The target is a DUF371 domain-containing protein from an unclassified member of the Halobacteriales, with this sequence: MTHTETIQAHGHENVSAEHASTFEVTSDDFLTPAGDCILAIGADRAPADFAGAFVAACRDADATIMVTLDTDEHTDRIEARGDPDLSFESDRSLVGRTSDYADERTVAVEADKAARDLNSDLVAALADGAPLTVTLTVG

We start from a helical minibinder of 69 residues: NLSKKEKYKLIKALIKIGVKAGMTKEQFKIFALKTLGLSSEEDKQIVEELYSDYMRMKHRYEYELAKNQ

Modelled complex:
């Protein structure tokens, strides 16, 4: 069974997407230049808001989690894995990682892309403040 | 023989010590690798990842406090 969660957020002038091992979407209403993993702010939902069936499906090291990032004109996709240690406890930040490190913000591990690997046109749109739809699917 | 999860836990504890002691990023990386006897490229990447993650969270927290002044 495929499970899906969707988050709406928007970019910010300080989006750089230069981080080598993570990407992040946050409910914060600010972004400083130091936040080089953050793709979007003002997220309307966080991992703590996700349905139990979605969370349960992600808590499996054999699960494949697809993260789709959509702006009006550009799309990128990140393939990652689940992990039994994913807690979905954060009410503030969603983080994907190329490593297998899981903390309360982490929703996907062993991702095939970090922020710096994303499509440059998508990143440029986010740096202009574009709306972003984040879709996570597992199963 | 340290598991990867044990490495994560120990490195996180050392980060708190190093930051309190005022270490630079490079000083911390040397300190952590030496203290834990780590030398592989994988272990170096773990140290870098956890340190960078901690410092971004710390910066964000500090910015938020200042913004609310």

The site is mostly loops, with a few strand residues. The target offers acidic groups (Glu24, Asp28, Asp36, Asp100, Asp103, Glu104), basic ones (Arg92, Arg97, Arg105) and the rings of His19, Phe30 and Tyr101. The binder initially meets it with helices 1 and 3. We compare each mutant with the parent, meaning the best design so far. All the structures and binding effects here come from computation, not from measurement.

## Positions 50 and 56

We begin in helix 3, changing leucine 50 to glutamine and arginine 56 to lysine. Leu50 rests on the target's Tyr101, while Arg56 lies against its His19, hydrogen-bonds to it and forms a salt bridge with Asp36.

If the binder takes on both substitutions, its predicted engagement is severely impaired, and no reliable bound arrangement emerges. A polar amide may be a poor partner for the tyrosine ring, but we cannot separate the two changes.

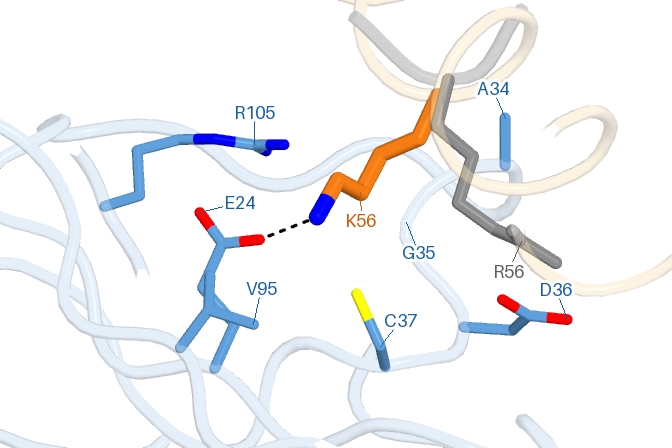
Arginine 56 to lysine near the target's Glu24, Asp36 and Arg105, with the old side chain gray, the new one orange and target residues blue. In every panel, a dashed line is a polar contact in that particular model; the text goes by what most predictions agree on, which may be fewer bonds.

## Position 8

In helix 1, we change tyrosine 8 to arginine. The tyrosine hydrogen-bonds to the target's Asp100 and leans on Tyr101.

This substitution is worth a look, because it improves predicted binding. Arg8 keeps the Tyr101 contact and forms a salt bridge with Asp100, and the binder's Glu49 now reaches Tyr101 too. Arginine probably suits this spot because it supplies both a positive charge and a flat group to lay against a ring. This mutant becomes the parent.

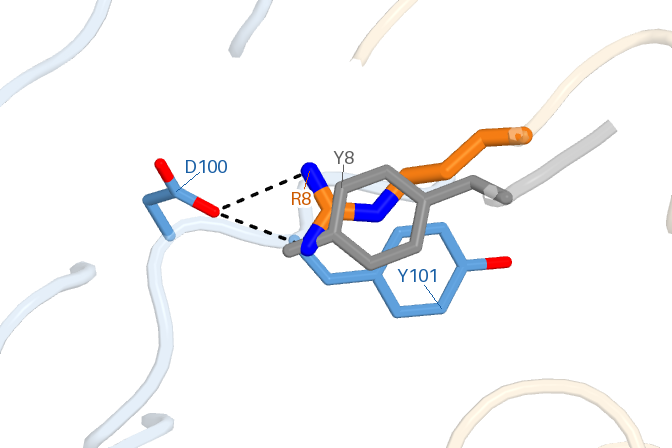
Tyrosine 8 to arginine, with the target's Asp100 and Tyr101.

## Positions 53 and 63

Now we change aspartate 53 to glutamate and tyrosine 63 to lysine. Asp53 pairs with the target's Arg97 and Arg105, close to the like-charged Asp103. Tyr63 sits against its Phe30 and Thr32.

Once these are in the sequence, predicted affinity is far lower, and the binder cannot be placed with confidence. The longer acid may overshoot its partners, or lysine may poorly replace a ring against Phe30.

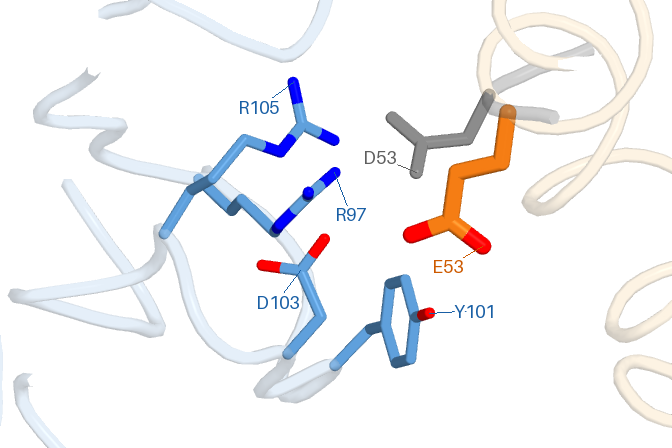
Aspartate 53 to glutamate, laid onto the parent's pose, near the target's Arg97, Asp103 and Arg105.

## Position 56

Here we change arginine 56 to serine. In this parent, the arginine touches the target's His19 and bridges to Asp36.

In the serine mutant, modelled binding is about as strong as in the parent. Ser56 makes no lasting contact, so the arginine's interactions seem to bring little net benefit, perhaps because an exposed salt bridge competes with water. We keep the parent.

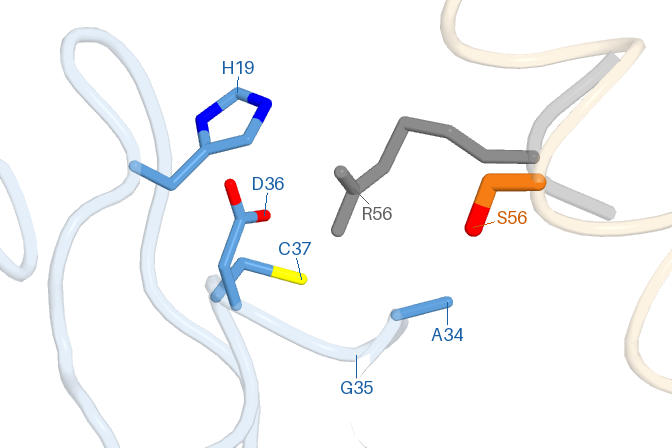
Arginine 56 to serine, near the target's His19, Asp36 and Cys37.

## Positions 57 and 60

We change methionine 57 to arginine and arginine 60 to valine. Met57 lies against the target's Arg105. Arg60 bridges to its Glu24 and Asp28, hydrogen-bonds to Thr26 and Ser93, and touches Phe30, with Arg92 and Arg105 nearby.

If this pair goes ahead, the parent is expected to remain by far the better binder. The mutant finds no dependable pose. A new positive charge beside the target's Arg105 could be repelled, and valine cannot make Arg60's polar interactions. Either might matter.

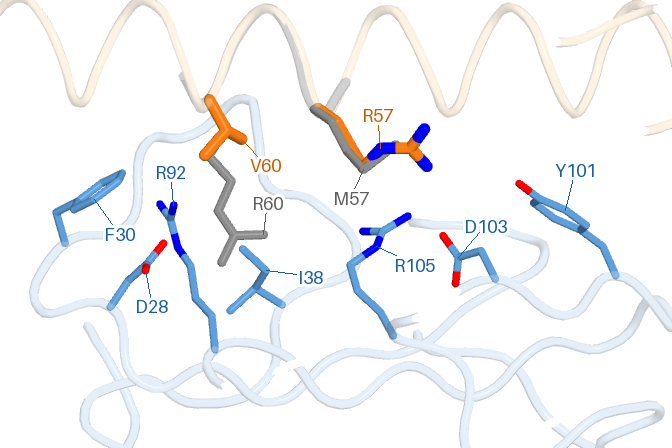
Methionine 57 to arginine and arginine 60 to valine, laid onto the parent's pose, near the target's Asp28, Phe30, Arg92 and Arg105.

## Position 52

Next is serine 52 to glycine, at a helix 3 position with no persistent target contact.

Glycine versus the parent: stronger predicted binding. Gly52 makes no persistent contact either, so the contacts do not explain the gain. Possibly removing the side chain leaves the helix room to approach. We carry Gly52 forward.

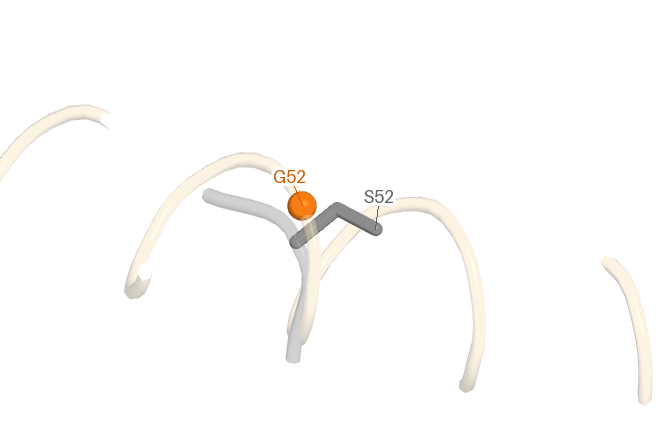
Serine 52 to glycine, with no target residue close enough to draw.

## Positions 51 and 56

We combine tyrosine 51 to leucine with arginine 56 to serine. Tyr51 has no regular partner on the target, while Arg56 rests on the target's His19 and hydrogen-bonds to it.

If the binder takes on both, its predicted engagement is enhanced. The pose shifts: Leu51 grazes His19, and Ser56 hydrogen-bonds to the target's Glu24 and Arg105. The binder's Lys12 gains salt bridges to Asp103 and Glu104, and its Lys25 gains one to Asp36. Meanwhile, its Lys4 and Lys5 lose their bridges to Asp100 and Asp85, and its Glu49 loses a hydrogen bond to Ser99.

Two smaller side chains may let the binder settle differently. Serine alone was neutral before Gly52 arrived, and leucine is untested alone, so the credit stays with the pair. This is our new parent.

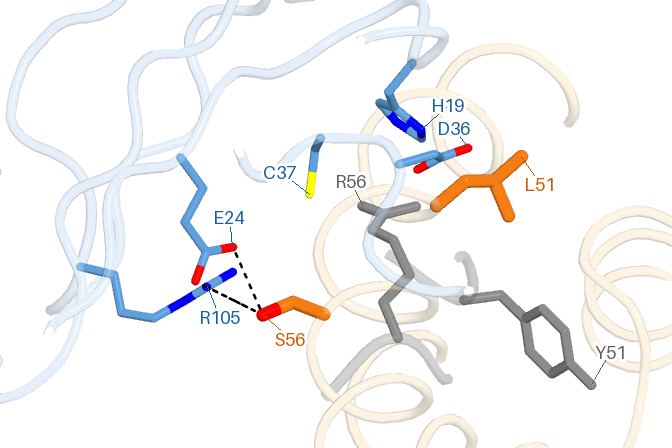
Tyrosine 51 to leucine and arginine 56 to serine, with the target's His19, Glu24, Asp36 and Arg105.

## Position 63

We change tyrosine 63 to phenylalanine, where the binder's ring meets the target's Phe30.

This substitution is informative because it hardly moves predicted binding. Phe63 keeps the same contact, suggesting that the hydroxyl is dispensable. The parent keeps its tyrosine.

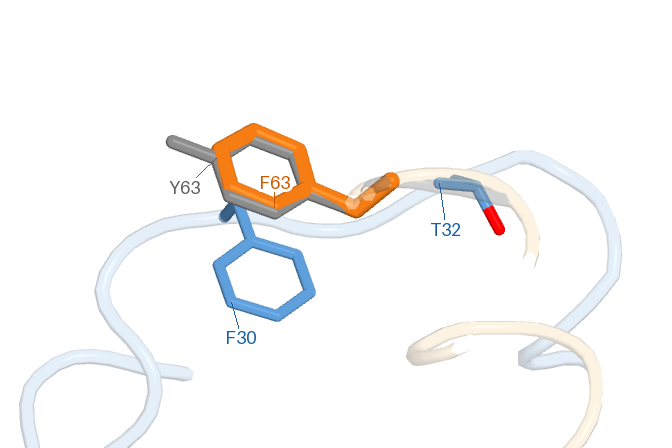
Tyrosine 63 to phenylalanine, with the target's Phe30 and Thr32.

## Position 8 again

We change arginine 8 to tyrosine, the starting residue. Arg8 pairs with the target's Asp100 and lies on Tyr101.

Once tyrosine is back, computed affinity is much lower. Tyr8 still touches Tyr101, but the salt bridge is gone. The binder's Lys12 loses its hydrogen bond to Tyr101, its Glu49 moves from Ser99 toward His19 and Ser21, and its Lys5 regains Asp85. Arginine probably helps hold helix 1 in place.

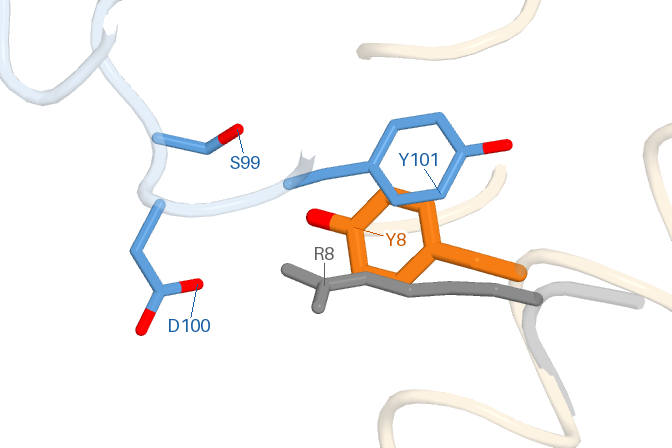
Arginine 8 to tyrosine, with the target's Ser99, Asp100 and Tyr101.

## Position 60

We try arginine 60 to valine by itself. In the current pose, Arg60 lies against the target's Phe30 and the like-charged Arg92.

In this mutant, predicted binding is roughly as strong as in the parent, which we retain. Val60 only brushes the target's Asp28, Phe30 and Arg92, so reduced repulsion may offset lost packing. That casts suspicion on the binder's Arg57 in the earlier pair, although Arg60 had salt bridges to lose then.

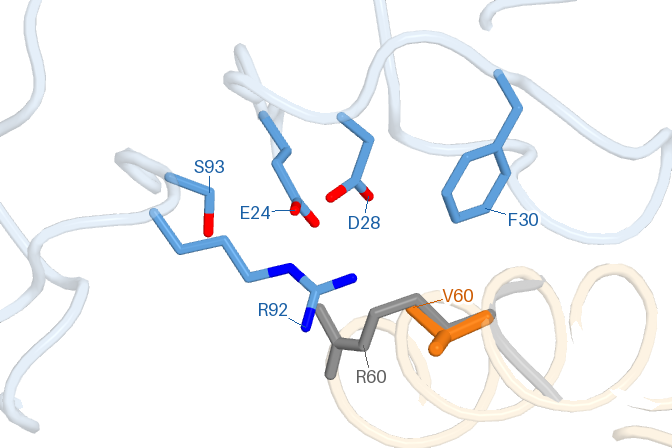
Arginine 60 to valine, near the target's Asp28, Phe30 and Arg92.

## Position 48

We change glutamate 48 to serine. Glu48 meets the target's Ser21 through a backbone hydrogen bond.

If this goes ahead, the parent is about matched in predicted binding. Ser48 only skims Ser21, suggesting that neither the acid nor that bond is essential. Glu48 stays.

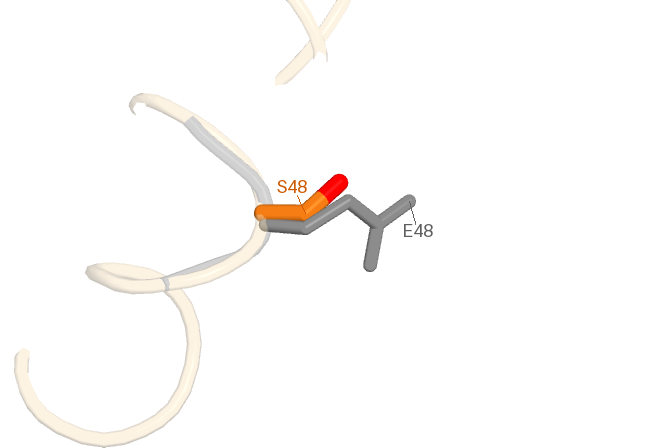
Glutamate 48 to serine, with no target residue near enough to be shown.

## Position 52 again

Now comes glycine 52 to isoleucine. In the present parent, Gly52 makes a backbone hydrogen bond to the target's His19.

Isoleucine versus the parent: far weaker in the prediction, with no trustworthy bound structure. A branched side chain probably cannot fit where the backbone comes this close, consistent with glycine's earlier advantage over serine.

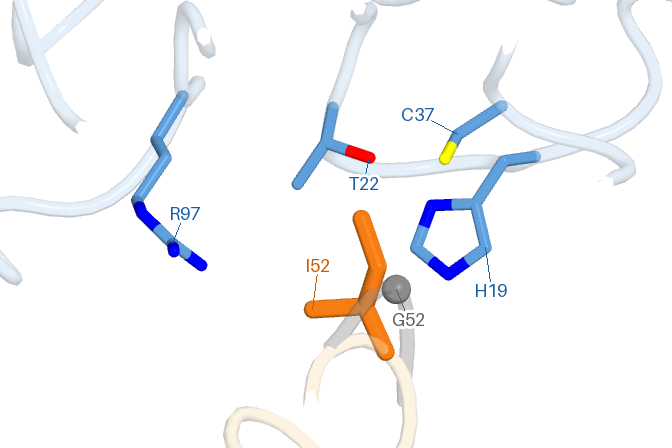
Glycine 52 to isoleucine, with the target's His19, Thr22, Cys37 and Arg97.

## Positions 4 and 62

We change lysine 4 to arginine and glutamate 62 to tyrosine. Lys4 just grazes the target's Asp100, while Glu62 sits against its Thr32 and hydrogen-bonds to it.

If the binder takes on these substitutions, its modelled engagement is greatly impaired. Neither new residue holds a contact. The binder's Lys58 leaves the target's Ala34, and its His59 loses a hydrogen bond to Asp28 and rearranges against Thr32. Losing Glu62 may unsettle this end of helix 3, though Arg4 could contribute.

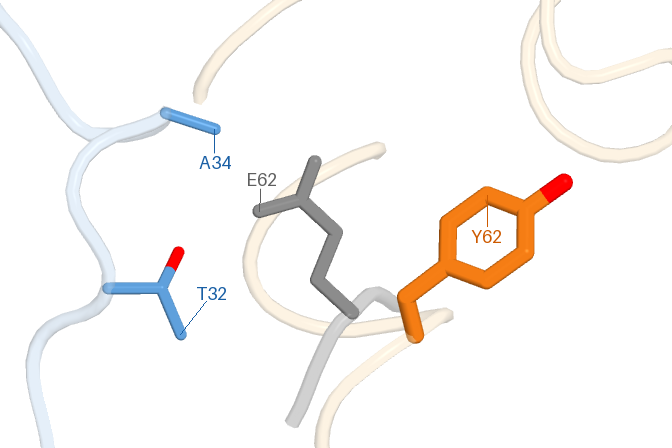
Glutamate 62 to tyrosine, with the target's Thr32 and Ala34.

## Positions 8 and 52

We change arginine 8 to leucine and glycine 52 to glutamate. Arg8 engages the target's Asp100 and Tyr101, and Gly52 has its backbone bond to His19.

This pair deserves attention because it sharply impairs predicted binding. Leu8 keeps only Tyr101. Glu52 presses against the target's His19, Thr22 and Cys37 and bridges to Arg97 and Arg105, but also approaches the negative Glu24. The binder's Ser56 loses its hydrogen bonds. The new salt bridges apparently cannot repay crowding at 52, lost charge at 8, or both.

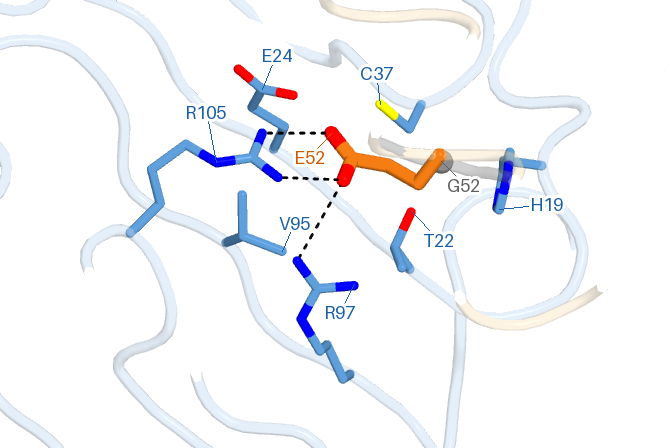
Glycine 52 to glutamate, among the target's His19, Thr22, Glu24, Cys37, Arg97 and Arg105.

## Positions 25 and 62

We change lysine 25 to arginine and glutamate 62 to leucine. Lys25, in helix 2, pairs with the target's Asp36, and Glu62 hydrogen-bonds to Thr32.

Once both are in, expected affinity is far lower. Arg25 keeps the salt bridge, but Leu62 lets go of the target. Again the binder's Lys58 loses Ala34 and its His59 loses Asp28. The repeated pattern points toward position 62, though neither mutant isolates it.

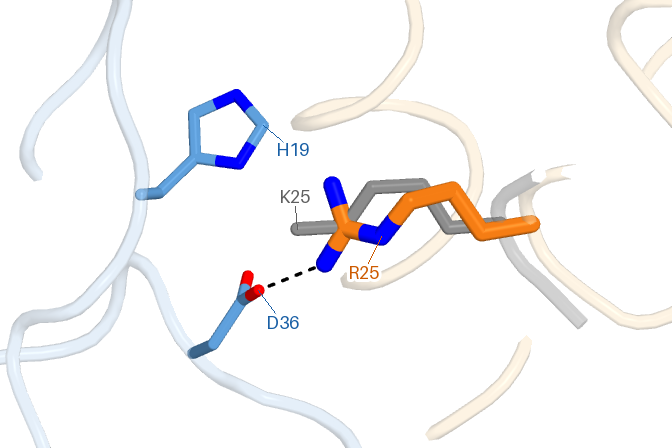
Lysine 25 to arginine, with the target's His19 and Asp36.

## Position 8 revisited

We change arginine 8 to lysine, at the contact with the target's Asp100 and Tyr101.

In the lysine mutant, predicted binding is weaker than in the parent. Lys8 keeps both interactions, and the binder's Lys4 also bridges to Asp100. However, its Glu49 now lies near that same acid, and its Glu48 loses the bond to Ser21. Charge alone seems insufficient, and arginine's flat guanidinium group may fit better.

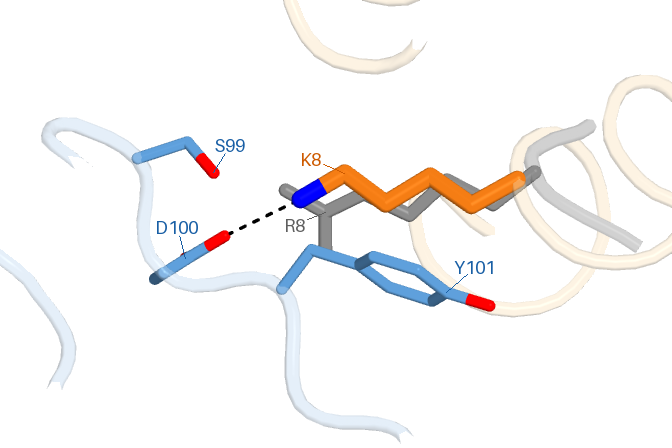
Arginine 8 to lysine, with the target's Ser99, Asp100 and Tyr101.

## What the target wants

The best design carries tyrosine 8 to arginine, tyrosine 51 to leucine, serine 52 to glycine and arginine 56 to serine. It is predicted to bind far better than the start, with a confidently modelled interface.

Its sequence is: NLSKKEKRKLIKALIKIGVKAGMTKEQFKIFALKTLGLSSEEDKQIVEELLGDYMSMKHRYEYELAKNQ

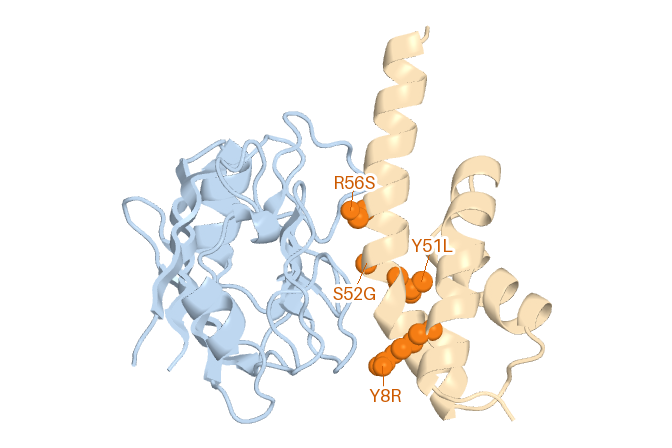
The final complex, with the target pale blue, the binder pale orange and side chains that differ from the start as orange spheres.

The predictions favor arginine at binder position 8, against the target's Asp100 and Tyr101, and glycine at 52, beside His19. They also favor Leu51 and Ser56 together, in a pose where the binder's Lys12 and Lys25 reach acidic target loops.

Less directly, they support keeping the binder's hydrophobic Leu50 on Tyr101, its short, acidic Asp53 between Arg97 and Arg105, and its polar Glu62 on Thr32, all changed only in pairs. The binder's His59, never substituted, nestles into the target loop from Asp28 to Ile38. Either tyrosine or phenylalanine at 63 serves against Phe30, and positions 48 and 60 tolerate the smaller residues tried.

The predictions argue against bulk at 52, against replacing Arg8 even with lysine and, more tentatively, against a positive charge at 57 or a hydrophobic residue at 62.